# Shaping an antibody against a yeast Myb-like domain

We start with an antibody Fv that has no well-defined way of sitting on its target, the Myb-like domain of the Negative RAS protein regulator protein from Saccharomyces cerevisiae.

Here is the target: SARQIRKKWKEPEDIAFITTIMNNSQLLTFVEYFKPMKNFWKKISKILFQQYGYERNSRQCHDRFKVLY

And here is the starting design: VH: EVQLVQSGAEVKKPGESLKISCKGSGYNFADHIHGWVRQMPGKGLEWMGLIYPDEDYIEYSPSFQGQVTISADKSITTAYLQWSSLKASDTAMYYCARTEPSMSLPYSSWGQGTLVTVSS VL: DIVMTQTPLSSPVTLGQPASISCRSSQSLVNIFGKIALSWLQQRPGQPPRLLIYEASNRFSGVPDRFSGSGAGTDFTLKISRVEAEDVGVYYCMQTRKPPFTFGGGTKVEIK

Modelled complex:
Amino acid sequence: SARQIRKKWKEPEDIAFITTIMNNSQLLTFVEYFKPMKNFWKKISKILFQQYGYERNSRQCHDRFKVLY
Amino acid sequence: EVQLVQSGAEVKKPGESLKISCKGSGYNFADHIHGWVRQMPGKGLEWMGLIYPDEDYIEYSPSFQGQVTISADKSITTAYLQWSSLKASDTAMYYCARTEPSMSLPYSSWGQGTLVTVSS
Amino acid sequence: DIVMTQTPLSSPVTLGQPASISCRSSQSLVNIFGKIALSWLQQRPGQPPRLLIYEASNRFSGVPDRFSGSGAGTDFTLKISRVEAEDVGVYYCMQTRKPPFTFGGGTKVEIK
């Protein structure tokens, strides 16, 4: 099968992503000082798709967070 | 309406076990962080720890690590605080509180408290 | 652990006069998003605590505008512009920057 090509994050997608994270910010203290929570990134991924239509899995969301912060 | 309803007051003897409860309603229980706070008679507030049921994640204050057990049952939207062997020094009011999922609103809702009295 | 130092311990106030409560943290409470993880709680006699102020300066829903919070980094203030009888109680600052979460020692506001 063909190797999946990484889709670049564009500014509108980053804004939606950051907005989604901030609306679930009770966990920000934990994300910074604790190991990343698997279900948190699954939740962010689901909201990003359901509310904005962007298809990013939990690992892609976690990796993007590390790039932006 | 968001509600946190705690189990009733307890009068116990040293060495007895105890499990008190905090039932949440009106919100997605598993999706919220719930904390336990102790207030000894005439004293201030002390954070004991928290549970995030969606991740099965529990964090204890070092002062309470090994002294209590925090747990939850998602099927009945209830958080628990539990002692295997009570001491007189456990006499206190115990509150549960929850965060909102958005905008860093920690402990925006509080239960009514559970008074635990431990005496010989 | 982040130590929260709260002053005064007691604040007797004439009705209608202002009250001011100070809270100092041993470490910065600013998180990676630039938000301040400092809350103020009110505990009226015989009642559970309730949230008054979050992120140092934001009033929680249903909190009267006579309550205001300010501060940055490590030095925070709660002000009541005109104390009313219903404001009697103990006020706590609380940090949620990092576990273990910690409270100030409390300030009792009472009418003299």

Nothing here is measured: the structures are predicted, and each change's effect is inferred from the modelled interface. I call antibody residues heavy-chain or light-chain, and number each chain sequentially. Every design is compared with the parent, the best one so far.

## 1. Heavy-chain P101M + L105P, light-chain N31D + I32F

We begin in CDR-H3 and CDR-L1, where we cannot say what the original residues touch. Computed binding goes down. The antibody's placement remains uncertain, so contacts offer no explanation.

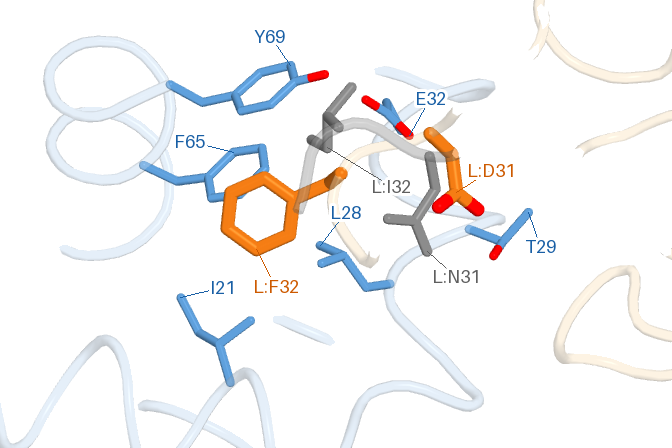
Light-chain I32F and N31D appear with target L28, T29, E32, F65 and Y69, old side chains in gray, new in orange and the target's in blue. Dashes in these pictures mark polar contacts in a single prediction; the text goes by what most predictions agree on, which may be fewer bonds.

## 2. Heavy-chain P101M + L105P, light-chain I32F

Now take the same set, but leave light-chain N31 alone. This too is predicted to impair binding. The aspartate's negative charge is therefore unlikely to have been the only problem.

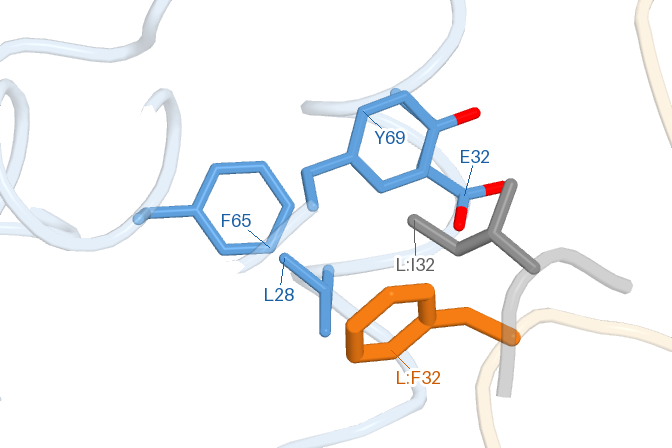
Light-chain I32F is shown with target L28, E32, F65 and Y69.

## 3. Heavy-chain Y52F + E55Q, light-chain K35M + P99M

Here CDR-H2 gives up a hydroxyl and a charge, while CDR-L1 and CDR-L3 each receive a methionine. The combination is predicted to be harmful. Without a reliable placement, we cannot trace the cause.

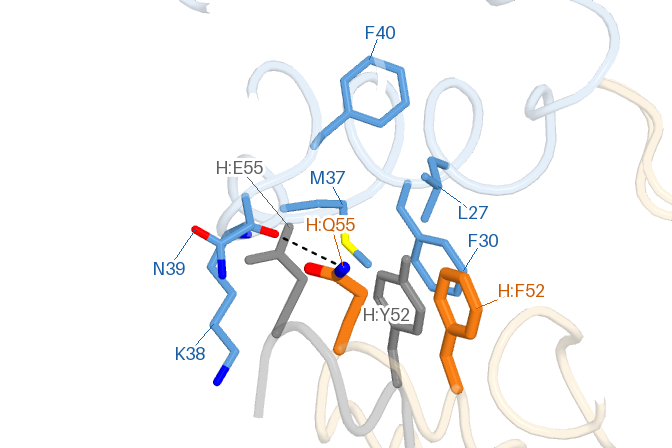
Heavy-chain E55Q and Y52F are drawn with target L27, F30 and M37 through F40.

## 4. Heavy-chain P101S + S102P + M103K

These changes move a CDR-H3 proline along by one position and replace a methionine with lysine. Computed binding stays about level. The antibody still finds no definite seat, and we keep the starting design.

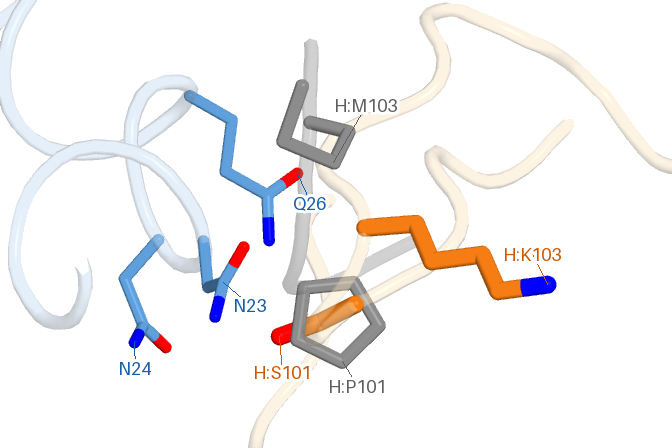
Heavy-chain M103K and P101S appear with target N23, N24 and Q26, the old binder overlaid on the new pose.

## 5. Heavy-chain I33F + Y57I + P101Q + S102V

This design alters all three heavy-chain loops, adding a ring to CDR-H1 and removing one from CDR-H2. It is predicted to destabilize the complex. Neither structure is certain enough to tell us why.

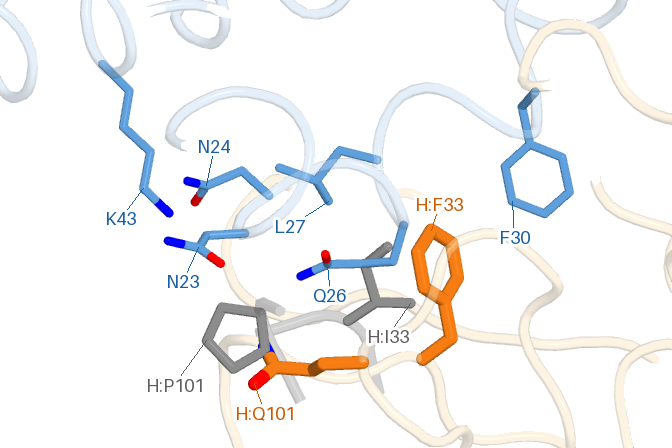
Heavy-chain I33F and P101Q are shown with target N23, N24, Q26, L27, F30 and K43.

## 6. Heavy-chain P101M + L105P + S108A

Our earlier CDR-H3 pair returns, joined by an alanine in the same loop. The set is predicted to be harmless, but no advance, so the parent stays. We do get a placement: heavy-chain M101 grazes target N23 and Q26, while the other new residues make no lasting contact.

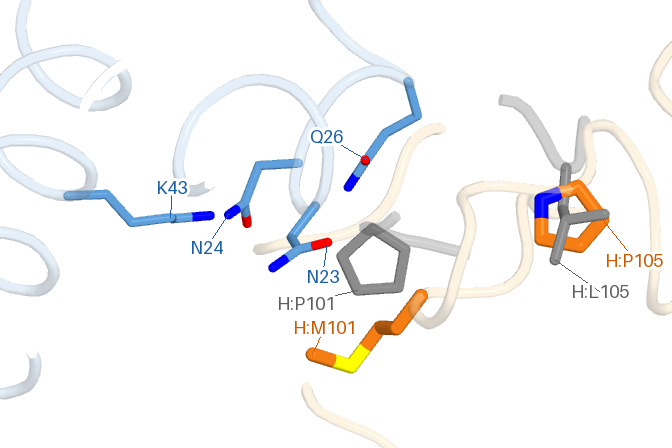
Heavy-chain P101M and L105P appear with target N23, N24, Q26 and K43.

## 7. Heavy-chain L105P, light-chain A37N + T96S

Still working from the unplaced starting design, we combine the CDR-H3 proline with changes in CDR-L1 and CDR-L3. Computed binding goes up, and this becomes the parent.

Notice how little the new residues touch. Light-chain S96 brushes target T29, and the others have no consistent partner. The benefit may come through loop shape, since proline restricts the backbone, but no single change can take the credit.

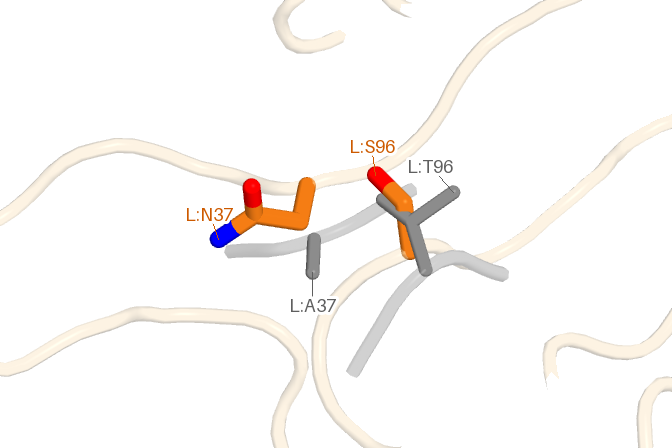
Light-chain T96S and A37N are shown with no target residue near enough to draw.

## 8. Heavy-chain P101M + S102N, light-chain N31D + I32F

Now the parent has contacts we can read. Heavy-chain P101 makes backbone hydrogen bonds with target S25 and Q26 and rests on L27, while heavy-chain S102 skims target N23 and N24. Light-chain N31 grazes target L28, and light-chain I32 lies against target E32, F65 and Y69.

Replacing all four leaves computed binding about the same, and the parent stands. The antibody shifts, putting light-chain F32 on target L68 and Y69. Heavy-chain I33 picks up target Q26, but heavy-chain Y57 leaves target F30 and M37, so gains and losses may cancel.

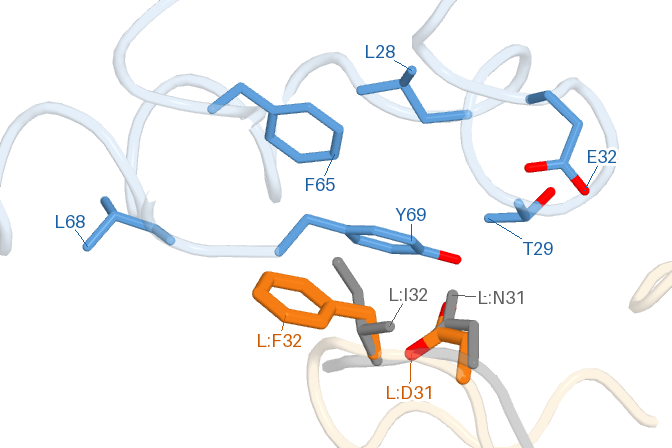
Light-chain I32F and N31D are drawn with target L28, T29, E32, F65, L68 and Y69.

## 9. Heavy-chain H32Y + T99I + P105L, light-chain K98R

Of these heavy-chain residues, only T99 has a regular partner, target Q26. Light-chain K98 just reaches target T29 and Y33. The changes are predicted to be neutral and are not kept.

Again the antibody moves. Light-chain R98 forms a salt bridge with target E32, and heavy-chain L105 meets target Q26 and F30. Probably offsetting this, heavy-chain I99 disengages and heavy-chain Y57 loses target F30, K35 and M37.

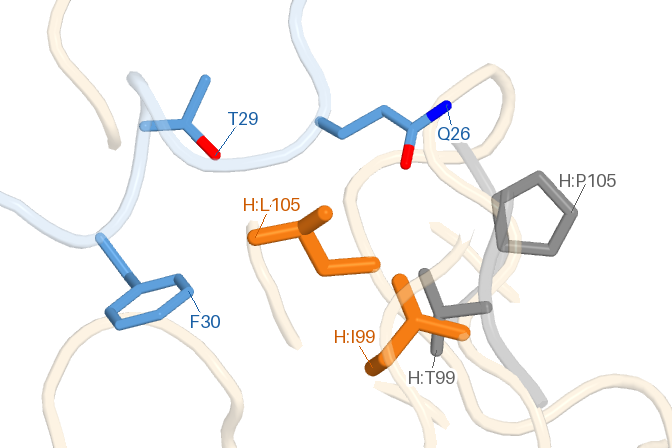
Heavy-chain P105L and T99I appear with target Q26, T29 and F30, the old binder overlaid on the new pose.

## 10. Heavy-chain P101M + S102N + P106S, light-chain I32F

Recall that heavy-chain P101 and S102 run along target N23 to L27, and light-chain I32 sits on target E32, F65 and Y69. Heavy-chain P106 lightly touches target Q26. These changes are predicted to stabilize the complex greatly, giving us a new parent.

Heavy-chain M101 keeps the backbone bonds, heavy-chain N102 brushes target N23 and S25, and heavy-chain S106 has no lasting partner. Light-chain F32 lies on target E32 and Y69, and its backbone bonds to that glutamate. Elsewhere, heavy-chain I33 gains packing and a backbone hydrogen bond with target Q26, and heavy-chain D54 forms a salt bridge with target K43.

Design 8 shares three of these changes, so the difference lies in adding heavy-chain P106S, omitting light-chain N31D, or both. Losing the proline may let CDR-H3 settle, and an aspartate may sit poorly near the target's acidic E32.

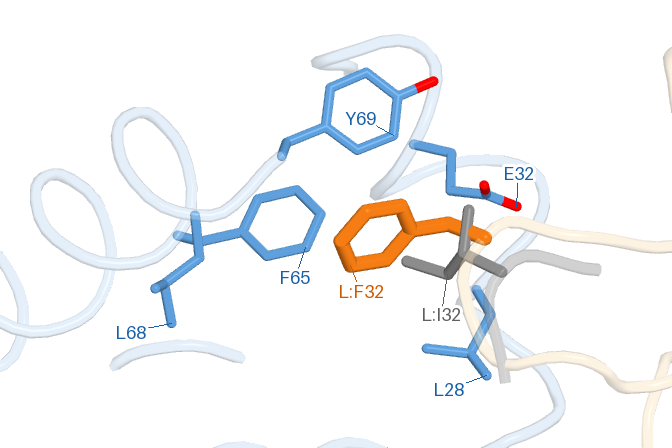
Light-chain I32F is shown with target L28, E32, F65, L68 and Y69.

## 11. Light-chain K35I + K98W

Two lysines give way to hydrophobic residues. Light-chain K35 grazes target M22, and light-chain K98 leans on target Y33. Computed binding hardly moves, so we keep the parent.

The isoleucine makes only glancing contacts, and the tryptophan rests on the same tyrosine. The heavy chain gains hydrogen bonds as CDR-L3 loses others, which looks like an even trade.

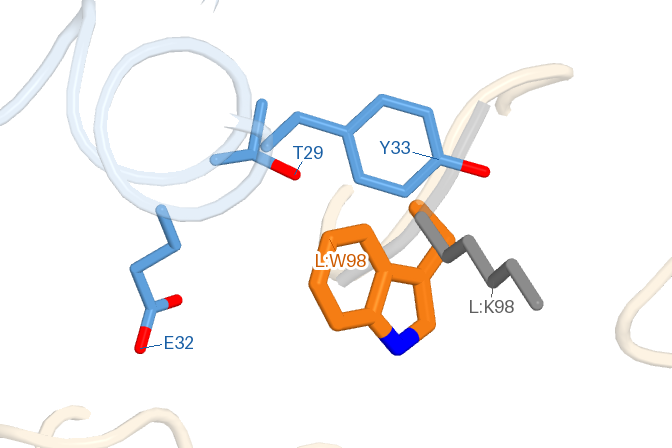
Light-chain K98W is drawn with target T29, E32 and Y33.

## 12. Heavy-chain T99Q, light-chain F33W + R97L

Heavy-chain T99 hydrogen-bonds to target Q26. Light-chain F33 nestles among target I18, I21, M22, L28 and F65, and light-chain R97 pairs with target E32 and bonds to Y33. With these changes, computed binding goes down sharply.

The antibody no longer has a reliable placement. Tryptophan may be too bulky for that hydrophobic patch, and leucine cannot make a salt bridge, but we cannot separate the three effects.

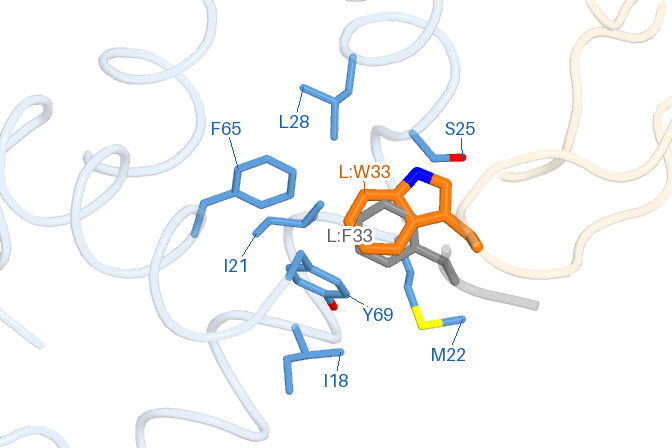
Light-chain F33W appears with target I18, I21, M22, L28 and F65.

## 13. Heavy-chain M101K, light-chain K98R

Heavy-chain M101 holds target S25 and Q26 by the backbone, while light-chain K98 lies on target Y33. Together, the changes are predicted to impair binding.

The backbone bonds survive, and the arginine adds a hydrogen bond to target Y33, so local contacts don't explain the loss. Heavy-chain I33 does leave target F30, although that also happens at no predicted cost in design 11.

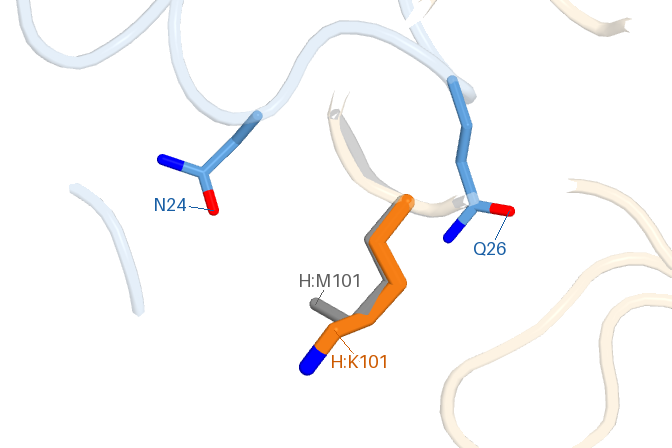
Heavy-chain M101K is shown with target N24 and Q26.

## 14. Heavy-chain H32L, light-chain N37S

Both positions are peripheral: heavy-chain H32 brushes target Q26, and light-chain N37 brushes target T29. The pair is predicted to be slightly helpful, and we carry it forward.

The leucine still only grazes target Q26, and the serine makes no regular contact. The small benefit may be indirect, as heavy-chain Y52 now meets target M37, heavy-chain M101 meets target N24, and light-chain F32 reaches target L68.

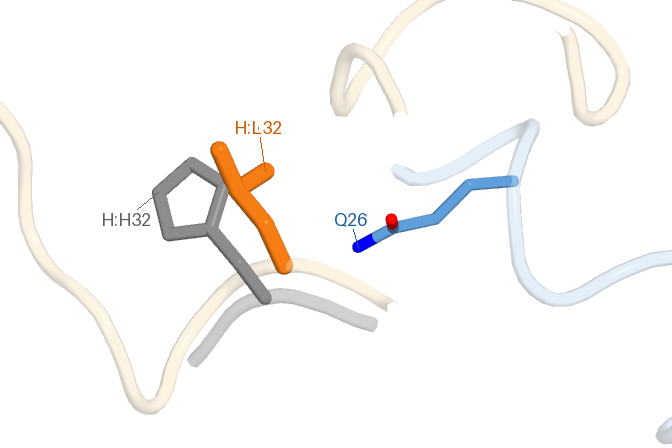
Heavy-chain H32L is drawn with target Q26.

## 15. Heavy-chain E55D + Y57F + N102T, light-chain N31L

Heavy-chain E55 hydrogen-bonds to the backbone of target K38, N39 and F40, while heavy-chain Y57 covers target F30 and K35 through M37. The other two residues make only light contact. This design is predicted to destabilize the complex.

Of those backbone bonds, the aspartate keeps only the one to target K38, though it also bonds to N39. Heavy-chain D54 loses its bonds to target N39 and K43. Perhaps the shorter acid lacks reach, and new packing by the threonine and leucine cannot compensate, but no change is isolated here.

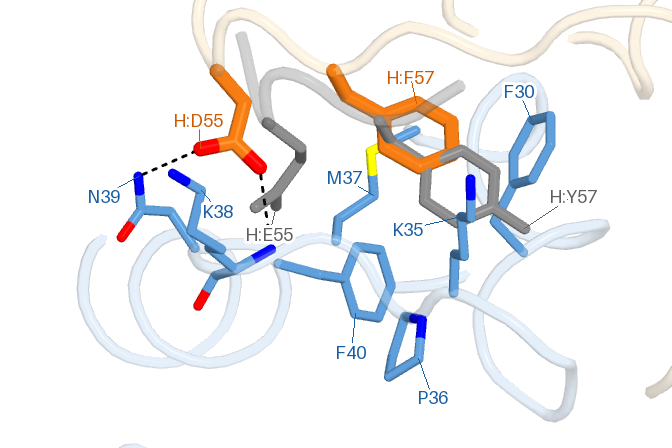
Heavy-chain E55D and Y57F appear with target F30 and K35 through F40.

## 16. Heavy-chain M101Q + N102S

Besides its backbone bonds, heavy-chain M101 rests on target N24, and heavy-chain N102 skims target N23 and S25. Computed binding goes down when we replace them.

The glutamine adds a hydrogen bond to target N24, and the serine sits against target N23. However, heavy-chain I33, Y52 and D54 lose their contacts with target F30, M37 and K43, respectively. Those losses plausibly outweigh the local gains.

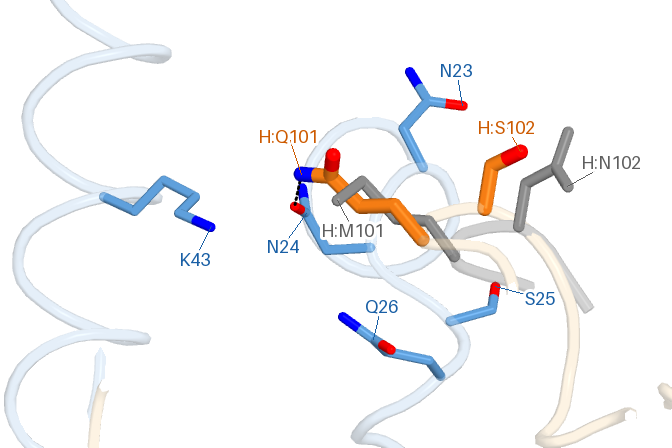
Heavy-chain M101Q and N102S are shown with target N23 through Q26 and K43.

## What this target wants

The best design is number 14, predicted to bind far better than the start. It carries heavy-chain H32L + P101M + S102N + L105P + P106S and light-chain I32F + A37S + T96S.

Here is its sequence: VH: EVQLVQSGAEVKKPGESLKISCKGSGYNFADLIHGWVRQMPGKGLEWMGLIYPDEDYIEYSPSFQGQVTISADKSITTAYLQWSSLKASDTAMYYCARTEMNMSPSYSSWGQGTLVTVSS VL: DIVMTQTPLSSPVTLGQPASISCRSSQSLVNFFGKISLSWLQQRPGQPPRLLIYEASNRFSGVPDRFSGSGAGTDFTLKISRVEAEDVGVYYCMQSRKPPFTFGGGTKVEIK

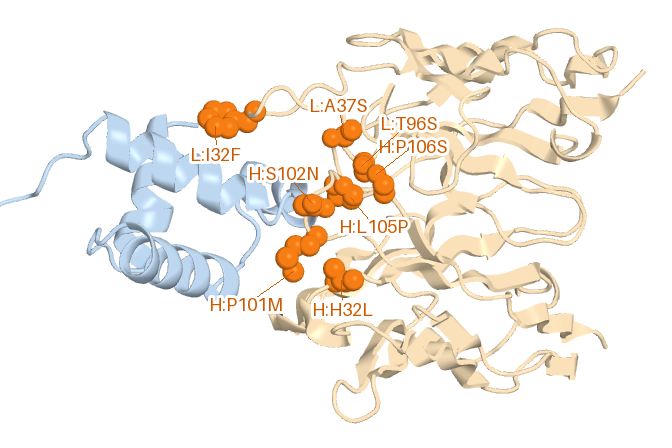
The whole final complex shows the target in pale blue, the binder in pale orange, and side chains that differ from the start as orange spheres.

The predictions favor hydrophobic cover for two patches. Light-chain F32 and F33 lie on the surface formed by target I18, I21, M22, L28, F65, L68 and Y69. Heavy-chain I33, L50 and Y57 join light-chain P99 and F101 around target F30.

They also favor well-placed polar partners. Target Q26 takes hydrogen bonds from heavy-chain T99 and the backbones of heavy-chain D31, I33, M101 and M103. The acidic heavy-chain D54 and E55 hold target K43 and the backbone of K38 through F40, while the basic light-chain R97 pairs with target E32. Light-chain position 98 is more forgiving, with either lysine or tryptophan lying on target Y33.

Since the changes come in groups, the cautions are tentative. The predictions argue against shortening heavy-chain E55, putting lysine or glutamine at heavy-chain 101, or disturbing light-chain F33, light-chain R97 and heavy-chain T99 together. Most of the contacting residues are there from the start, and what the predictions seem to favor is loops that bring them all to the target at once.